The target is the ribosomal silencing factor RsfS from Thermodesulfobacteriota, and the binder is a 75-residue miniprotein.

Target sequence: MESKVLAEIILKLLEDKKAENIVLIDVKDKVDYADYFIICSTHSTKHTQGLSDYILFELEKIGIKPLGIEGAELGQWIILDFDSVIVHLFYEPIRQVYALEDLWMDFPLPRKQAQEPYLLDTQEEF

Starting binder sequence: PSARDARIMEELEVLFAIAENAKLEDKELVREAIKRARELLKEATPRSFADFYAQKVLYELEKKYEELEEEEAAQ

Predicted structure:
């Protein structure tokens, strides 16, 4: 399957399950291991997990399986690696921490104004 | 995720904190953090959390270093 067609199928699946702030990045001239990155947000870790399960289920129906999956257990950040297309599913607050799209976009998204301080490593663990 | 990649992620969190909080007096610390982030990027499993996060942390450290160089030159 052509990588652009695969990316478009995944975009539709994301919309079906109300993923937010969906970004498609053409990375063919930026990295040598993939053609597209897809990044999106969810409103909860359960939403992230459900979205991952949905994508995996629907793509398996058409014979597409990932090379790898990371992060499904916590649902904070899930990577679905479909070889030519890599999908990043983020619980929204976690997306703001990593801001991965800044690395590959020519016009970065508006920067979130940090208050004080970033407390990720000082907060109560769950 | 491998135990190595998990440890890389933990170290990257420390390096990211340097990128976020460094001041002019920390410029050499930022330079050493850049060197370390590059080493971690080479060690990370390709296409993993560690790989993508190392790329992010390196980007932020290099940006911070450039900001501090500009600040220094303005004095």

Every structure and every verdict on binding described here came from computation, not from measurement at the bench.

**Candidate 1: K63M**

The starting design was the first parent. Its Lys63 sat on binder helix 3 and had no lasting contact with the target. The substitution exchanged a long, charged side chain for a long, greasy one.

K63M was predicted to leave binding essentially unchanged, so the parent stayed as it was. Met63 found no steady partner on the target either. The likely reason is simple: a side chain that does not reach the partner has little direct influence on the interface.

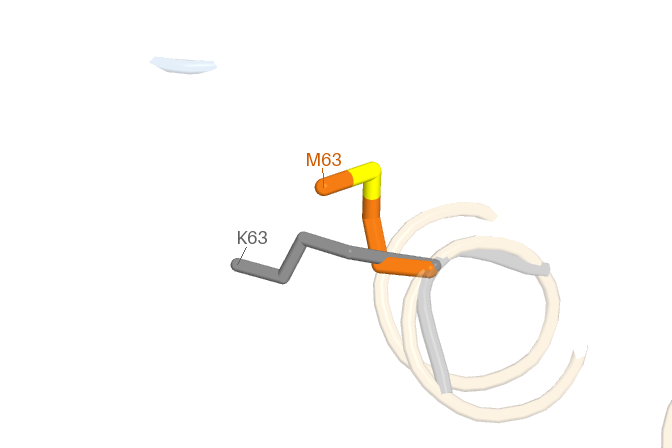
K63M, with the old Lys63 in gray and the new Met63 in orange, the old binder laid onto the new pose; no target residue, which would be blue, is close enough to be drawn. Throughout, dashed lines are the polar contacts of just the one model drawn; the text follows the consensus of the predictions, so the two can differ.

**Candidate 2: F52G**

Phe52, on binder helix 3, rested in a largely hydrophobic pocket formed by target residues Phe37, Trp77, Ile79, Ile86, His88 and Trp104. Glycine removed the whole side chain.

The substitution was predicted to impair binding severely, and the parent was kept. The model no longer settled on a trustworthy placement for the binder, so no new contacts can be read from it. Losing the aromatic ring probably left the pocket unfilled.

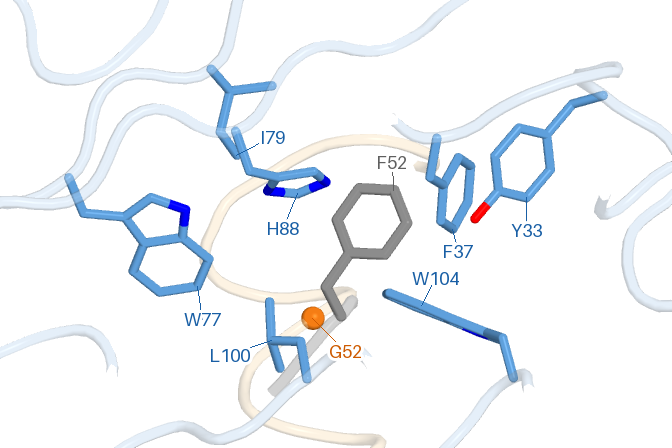
F52G beside target residues Phe37, Trp77, Ile79, His88 and Trp104.

**Candidate 3: F16D**

Phe16 lay on binder helix 1, at the margin of the interface, where it only grazed target Val97. The substitution put a small, negatively charged side chain in place of a large aromatic one.

F16D was predicted to improve binding, and it became the new parent. Asp16 made the same faint contact with Val97, while Met9, elsewhere on helix 1, now packed against target Tyr98. A charged residue may simply suit this exposed edge better than a greasy ring, but the contacts at position 16 do not themselves explain the gain.

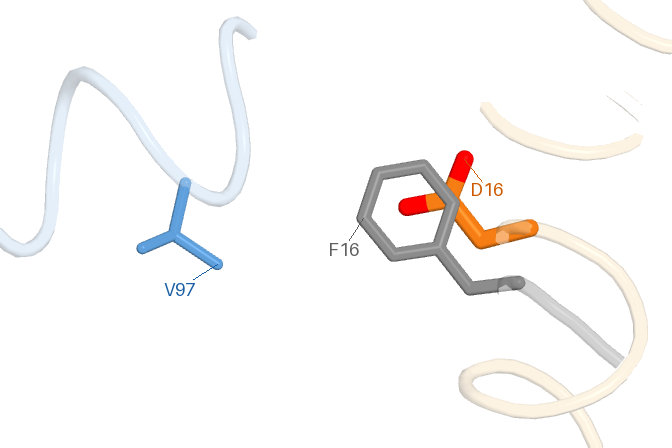
F16D on binder helix 1, near target Val97.

**Candidate 4: D16E**

The new Asp16 was tested next against its longer relative. It had only a marginal contact with target Val97, and glutamate kept the negative charge while adding length.

The modelled interface deteriorated, and the parent with Asp16 was retained. Glu16 held no steady contact with the target, and the binder's pose shifted. Charge alone therefore cannot account for the preference at this position; the extra length may matter, though the contacts do not show how.

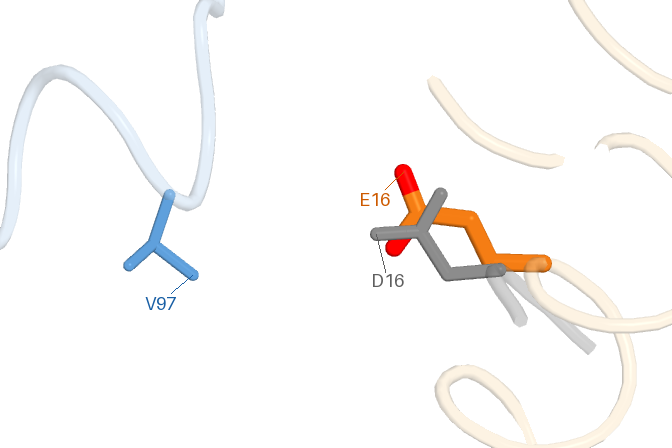
D16E on binder helix 1, near target Val97.

**Candidate 5: R47Y**

Arg47 sat in the loop just before binder helix 3. Its side chain hydrogen-bonded to the backbone of target Tyr33 and Asp83, and formed salt bridges with target Asp81 and Asp83. Tyrosine offered bulk and a hydroxyl group, but no positive charge.

R47Y was predicted to impair binding by a wide margin, leaving the parent in place. No dependable pose emerged for the complex. The most plausible reason is the loss of a positive charge facing two acidic target residues.

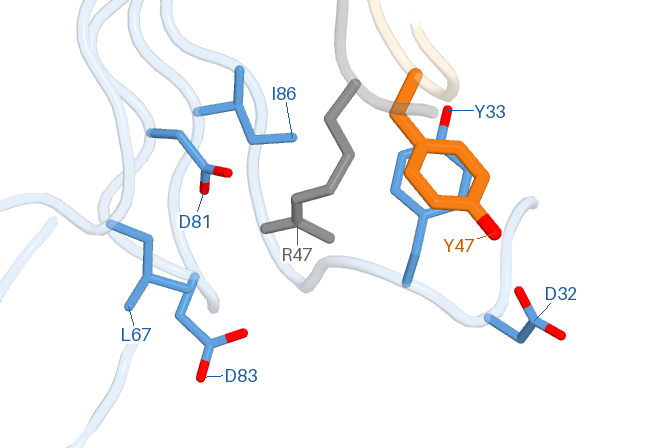
R47Y in the binder loop, facing target residues Tyr33, Asp81 and Asp83.

**Candidate 6: R47G**

The same arginine, with its salt bridges to target Asp81 and Asp83 and its hydrogen bonds to the backbone of Tyr33 and Asp83, was then replaced by glycine. This took away the charge and the side chain together.

Again a large loss in binding was predicted, and the parent did not change. The model could not place the binder reliably. Glycine has no side chain with which to answer the two aspartates, which probably explains much of the damage.

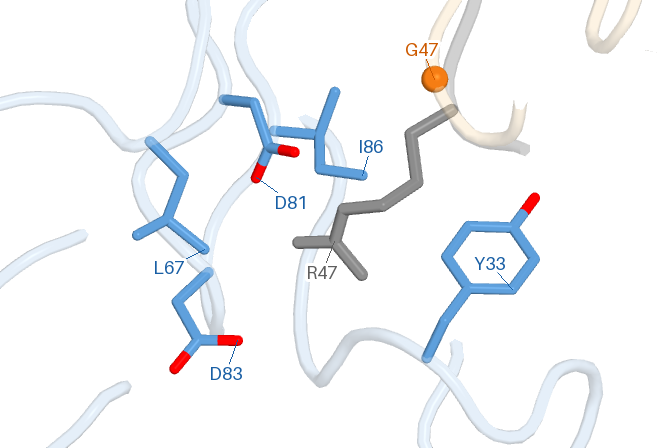
R47G in the binder loop, near target residues Tyr33, Asp81 and Asp83.

**Candidate 7: F52Y**

Attention returned to Phe52, which in the current parent packed against target Tyr33, Trp77, Ile79, Ile86, His88 and Trp104. Tyrosine kept the aromatic ring and added one hydroxyl group.

Despite that modest change, F52Y was predicted to impair binding strongly, and the parent stood. Tyr52 kept all of those contacts and also touched target Leu100, so lost contact is not the explanation. A polar hydroxyl may be poorly accommodated in such a greasy pocket.

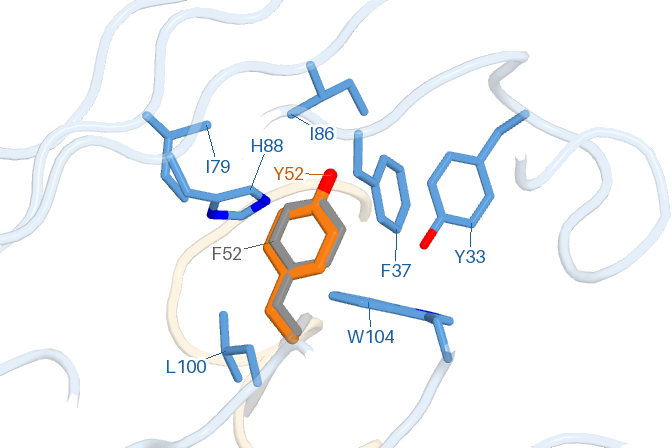
F52Y in the pocket lined by target residues Tyr33, Ile79, Ile86, His88, Leu100 and Trp104.

**Candidate 8: Q55L**

Gln55, on binder helix 3, made a hydrogen bond to target Tyr33. Leucine is of similar size but cannot form that bond through its side chain.

The modelled interface deteriorated sharply, so the parent was unchanged. Leu55 packed on target Trp104 instead, Phe52 gained contact with target Leu100, and the whole pose shifted. The new greasy contacts evidently did not compensate, and the lost hydrogen bond is a reasonable suspect.

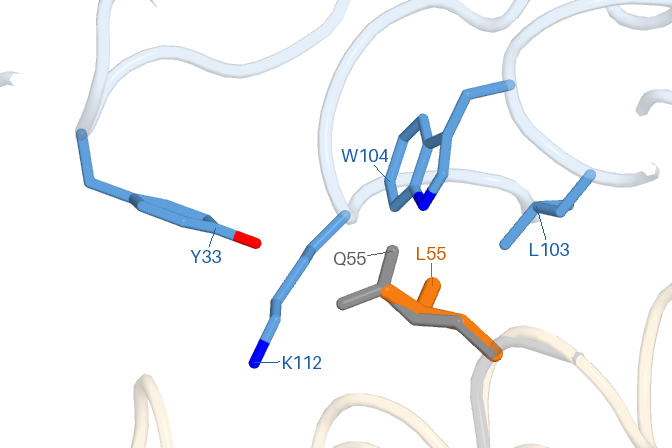
Q55L near target residues Tyr33, Leu103 and Trp104, with the old binder laid onto the new pose.

**Candidate 9: M9I**

Met9, on binder helix 1, packed against target Tyr98. Isoleucine is also hydrophobic, but it is shorter and branched close to the backbone.

M9I was predicted to impair binding heavily, and the parent was kept. Ile9 had no steady contact with the target, and the binder moved to a shifted pose. The shorter side chain may not reach Tyr98 as methionine's does.

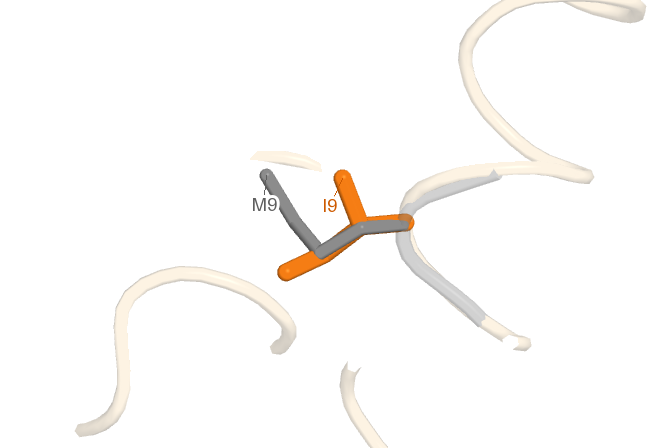
M9I on binder helix 1, with the old binder laid onto the new pose; no target residue is close enough to be drawn.

**Candidate 10: Y53A**

Tyr53, on binder helix 3, packed against the same target residue, Tyr98. Alanine cut its side chain back to a single methyl group.

Predicted binding fell far below that of the parent, which remained in place. Ala53 made only faint contact with target Trp77 and Tyr98. Met9 also lost its packing on Tyr98, while Phe52 picked up target Leu100. Removing the large aromatic surface probably weakened the binder's hold around Tyr98.

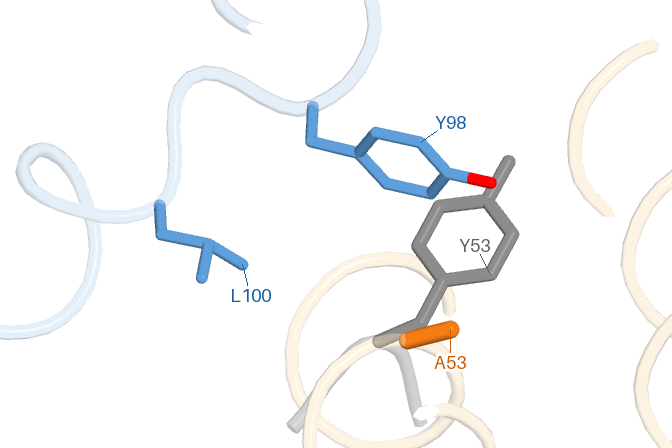
Y53A on binder helix 3, near target residues Tyr98 and Leu100.

**Candidate 11: F52L**

Phe52 was challenged once more, in its pocket of target Tyr33, Trp77, Ile79, Ile86, His88 and Trp104. Leucine remained hydrophobic but was smaller and not aromatic.

F52L was predicted to impair binding badly, and the parent carried on. The model gave no placement that could be trusted. Greasiness alone seems insufficient here; the pocket probably needs the size and flat shape of the phenyl ring.

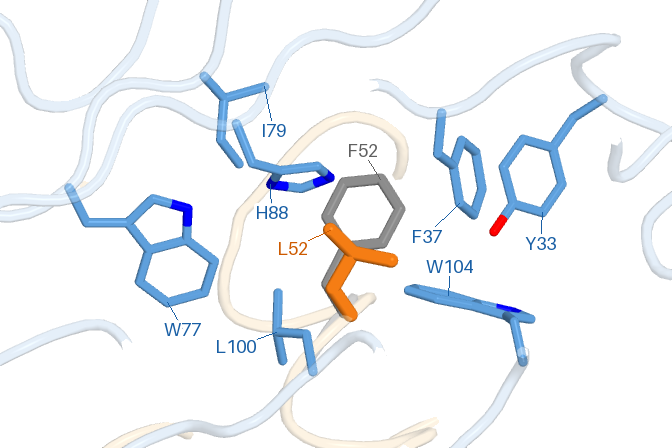
F52L near target residues Phe37, Trp77, Ile79, His88, Leu100 and Trp104, with the variant laid onto the earlier design's pose.

**Candidate 12: K56S**

Lys56, on binder helix 3, reached the backbone of target Tyr98 with a side-chain hydrogen bond and packed on target Ala99 and Leu100. Serine is polar too, but much shorter and uncharged.

The substitution was predicted to impair binding, and the parent was not replaced. Ser56 still touched Leu100, but the hydrogen bond to Tyr98 and the packing on Ala99 were gone. Serine was probably too short to do the work of lysine.

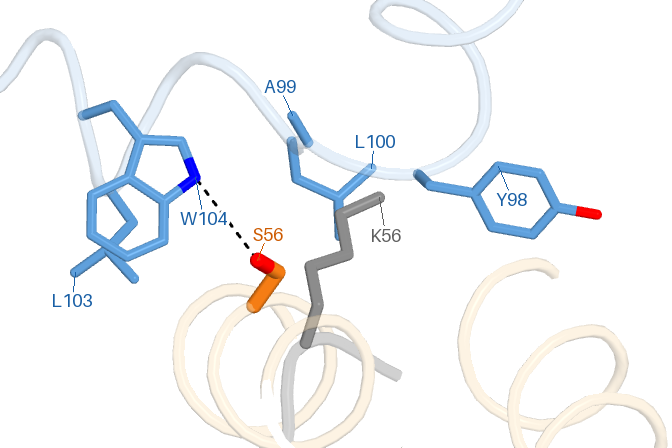
K56S near target residues Tyr98, Ala99 and Leu100.

**Candidate 13: Q55T**

Gln55, hydrogen-bonded to target Tyr33, was next replaced by threonine, a smaller residue that keeps a polar hydroxyl group.

Binding was predicted to be worse, so the parent held. Thr55 packed on target Leu103 and Trp104 but did not recover the bond to Tyr33. Farther away, Met9 lost Tyr98, and Lys56 lost its hydrogen bond to that residue's backbone. The shorter side chain may be unable to replace glutamine's reach, though the wider losses make a single cause uncertain.

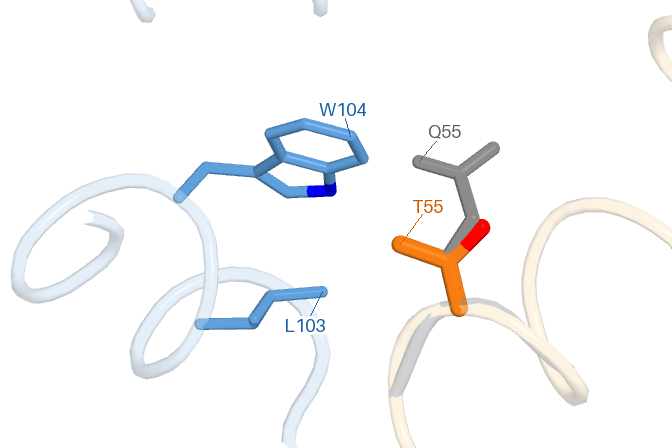
Q55T near target residues Leu103 and Trp104, with the old binder laid onto the new pose.

**Candidate 14: M9Q**

Met9, still packed on target Tyr98 in the parent, was exchanged for glutamine. The two side chains are similar in length, but glutamine ends in a polar amide.

M9Q was predicted to impair binding strongly, and the parent persisted. Gln9 had no steady target contact, and the pose shifted. Length alone is apparently not enough; a greasy side chain appears better suited to packing against Tyr98.

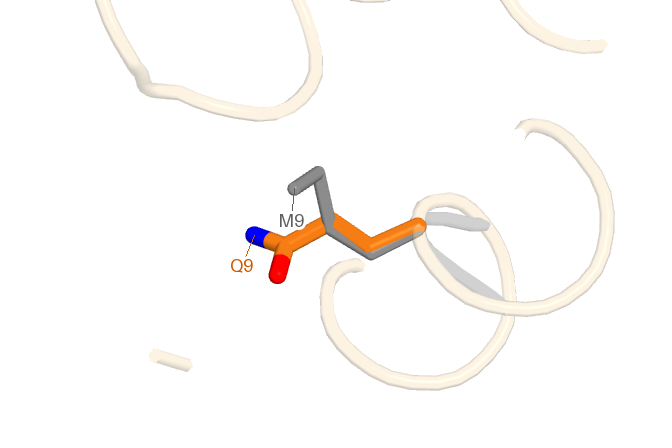
M9Q on binder helix 1, with the old binder laid onto the new pose; no target residue is close enough to be drawn.

**Candidate 15: Y59D**

Tyr59, on binder helix 3, packed on target Leu103 and Asp106 and hydrogen-bonded to Asp106. Aspartate replaced this aromatic residue with a small, negatively charged one.

The modelled interface deteriorated, and the parent was left alone. Asp59 still touched Leu103 but lost both contacts with Asp106. Phe52 gained target Leu100, while Lys56 lost its bond to the backbone of Tyr98. Placing a negative charge in an already acidic neighborhood was probably unfavorable.

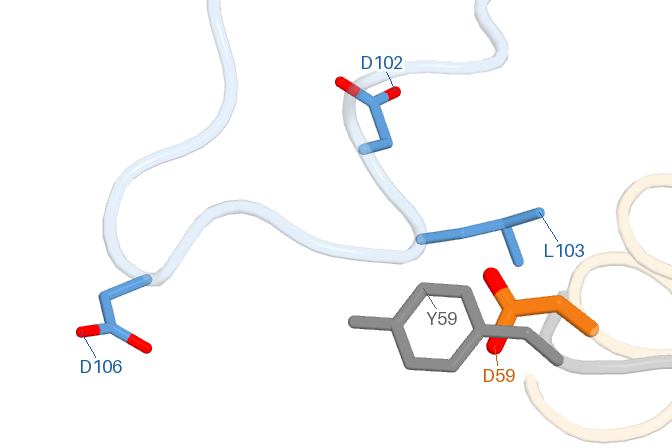
Y59D near target residues Asp102, Leu103 and Asp106.

**Candidate 16: F49Q**

Phe49 stood near the start of binder helix 3. Its backbone hydrogen-bonded to target Glu70, and it packed on target Glu70, Gly71, Trp77 and Ile79. Glutamine exchanged the aromatic ring for a flexible polar side chain.

F49Q was predicted to improve binding and became the parent, alongside the earlier F16D. Gln49 kept the backbone bond to Glu70 and the packing on Glu70, Trp77 and Ile79, giving up only Gly71. Its side chain also hydrogen-bonded to the backbone of Trp77, and that added polar contact may explain the gain.

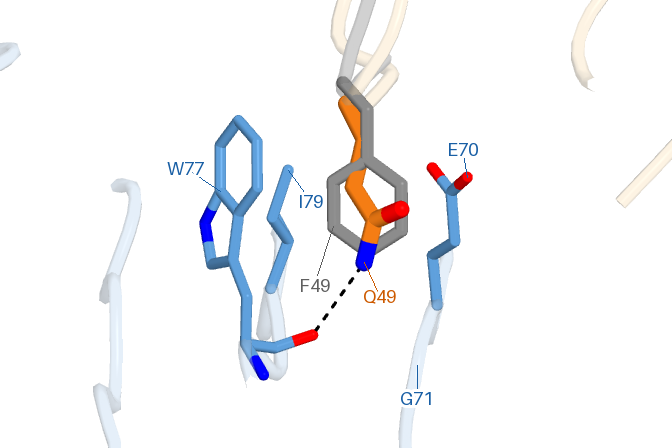
F49Q near target residues Glu70, Gly71, Trp77 and Ile79.

**Candidate 17: E20F**

Glu20, on binder helix 1, had no steady contact with the target. Phenylalanine introduced a large hydrophobic ring in place of a negative charge.

Predicted binding was about level with the parent's, so the parent was kept. Phe20 did pack on target Arg111 and Gln113, yet these contacts brought no clear benefit. Both are polar residues, perhaps poor partners for a greasy ring.

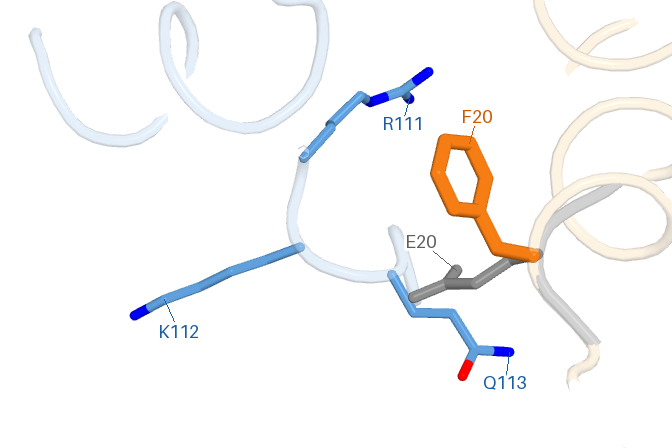
E20F near target residues Arg111, Lys112 and Gln113.

**Candidate 18: K56P**

Lys56 now hydrogen-bonded through its side chain to the backbone of target Tyr98 and Ala99. Proline removed the charged amine and introduced a residue that usually disrupts helices.

K56P was predicted to impair binding severely, and the parent remained. Pro56 packed on target Leu103, the pose shifted, and Phe52 lost its contact with target Trp104. Loss of lysine's polar reach, possibly along with strain in helix 3, would fit this result.

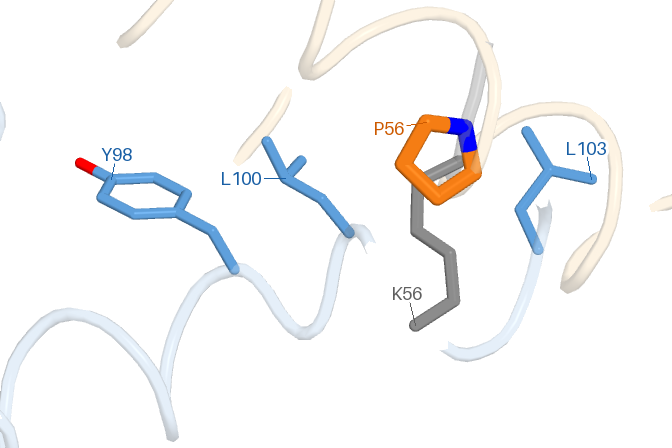
K56P near target residues Tyr98, Leu100 and Leu103, with the old binder laid onto the new pose.

**Candidate 19: R47N**

Arg47 still made its salt bridges to target Asp81 and Asp83 and its hydrogen bonds to the backbone of Tyr33 and Asp83. Asparagine stayed polar but was shorter and neutral.

R47N was predicted to impair binding, and the parent was not displaced. Asn47 hydrogen-bonded to Asp81 and packed on target Ile86, but the salt bridges and the bonds to Tyr33 and Asp83 disappeared. One polar contact probably could not replace a full positive charge.

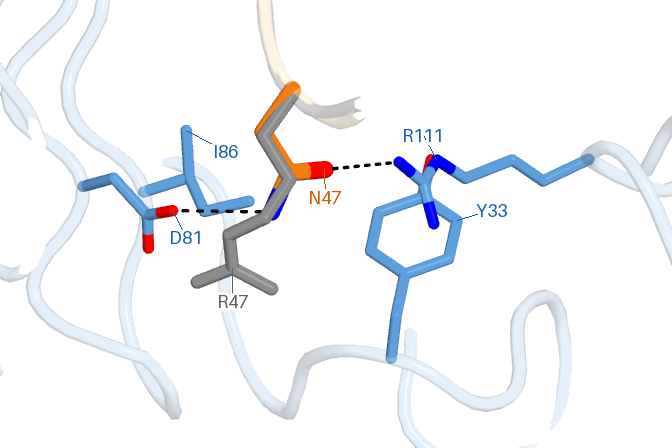
R47N near target residues Tyr33, Asp81 and Ile86, with the old binder laid onto the new pose.

**The overall best design**

The best design was the parent carrying F16D/F49Q, and its predicted binding was far better than that of the starting design.

Final binder sequence: PSARDARIMEELEVLDAIAENAKLEDKELVREAIKRARELLKEATPRSQADFYAQKVLYELEKKYEELEEEEAAQ

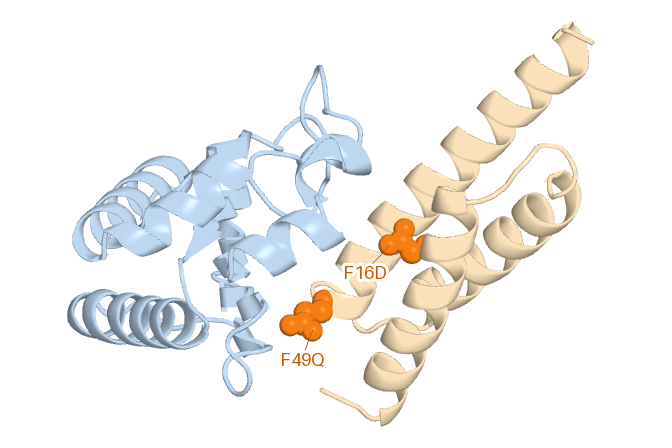
The whole final complex, with the target in pale blue, the binder in pale orange, and the side chains that differ from the start, Asp16 and Gln49, as orange spheres.

**What this target wants from a binder**

The predictions favored a phenylalanine at binder position 52, seated among target Phe37, Trp77, Ile79, Ile86, His88 and Trp104. Glycine, leucine and even tyrosine all fared far worse, so this pocket appears to call for an aromatic ring without an added hydroxyl. Position 47 favored arginine, whose positive charge answered target Asp81 and Asp83; neutral replacements were all predicted to be inferior.

Around target Tyr98, the predictions favored a long, hydrophobic methionine at position 9 and a large aromatic residue at position 53. Position 56 favored lysine, which could reach the backbone nearby; serine and proline could not stand in for it. Position 55 favored glutamine, bonded to target Tyr33, over side chains that packed on Trp104 instead. At position 59, tyrosine was preferred to aspartate, a warning against adding negative charge near target Asp102 and Asp106.

At position 49, glutamine was favored over phenylalanine, which suggests that a polar side chain can serve well beside Trp77 when it also bonds to the backbone. Position 16 favored aspartate over both phenylalanine and glutamate, for reasons the contacts leave open. Positions 20 and 63 tolerated the single change tried at each, and offered little to gain. Overall, the predictions favored keeping the aromatic anchor and the arginine intact, and looking for improvement at the edges, where new contact alone was no guarantee of a better design.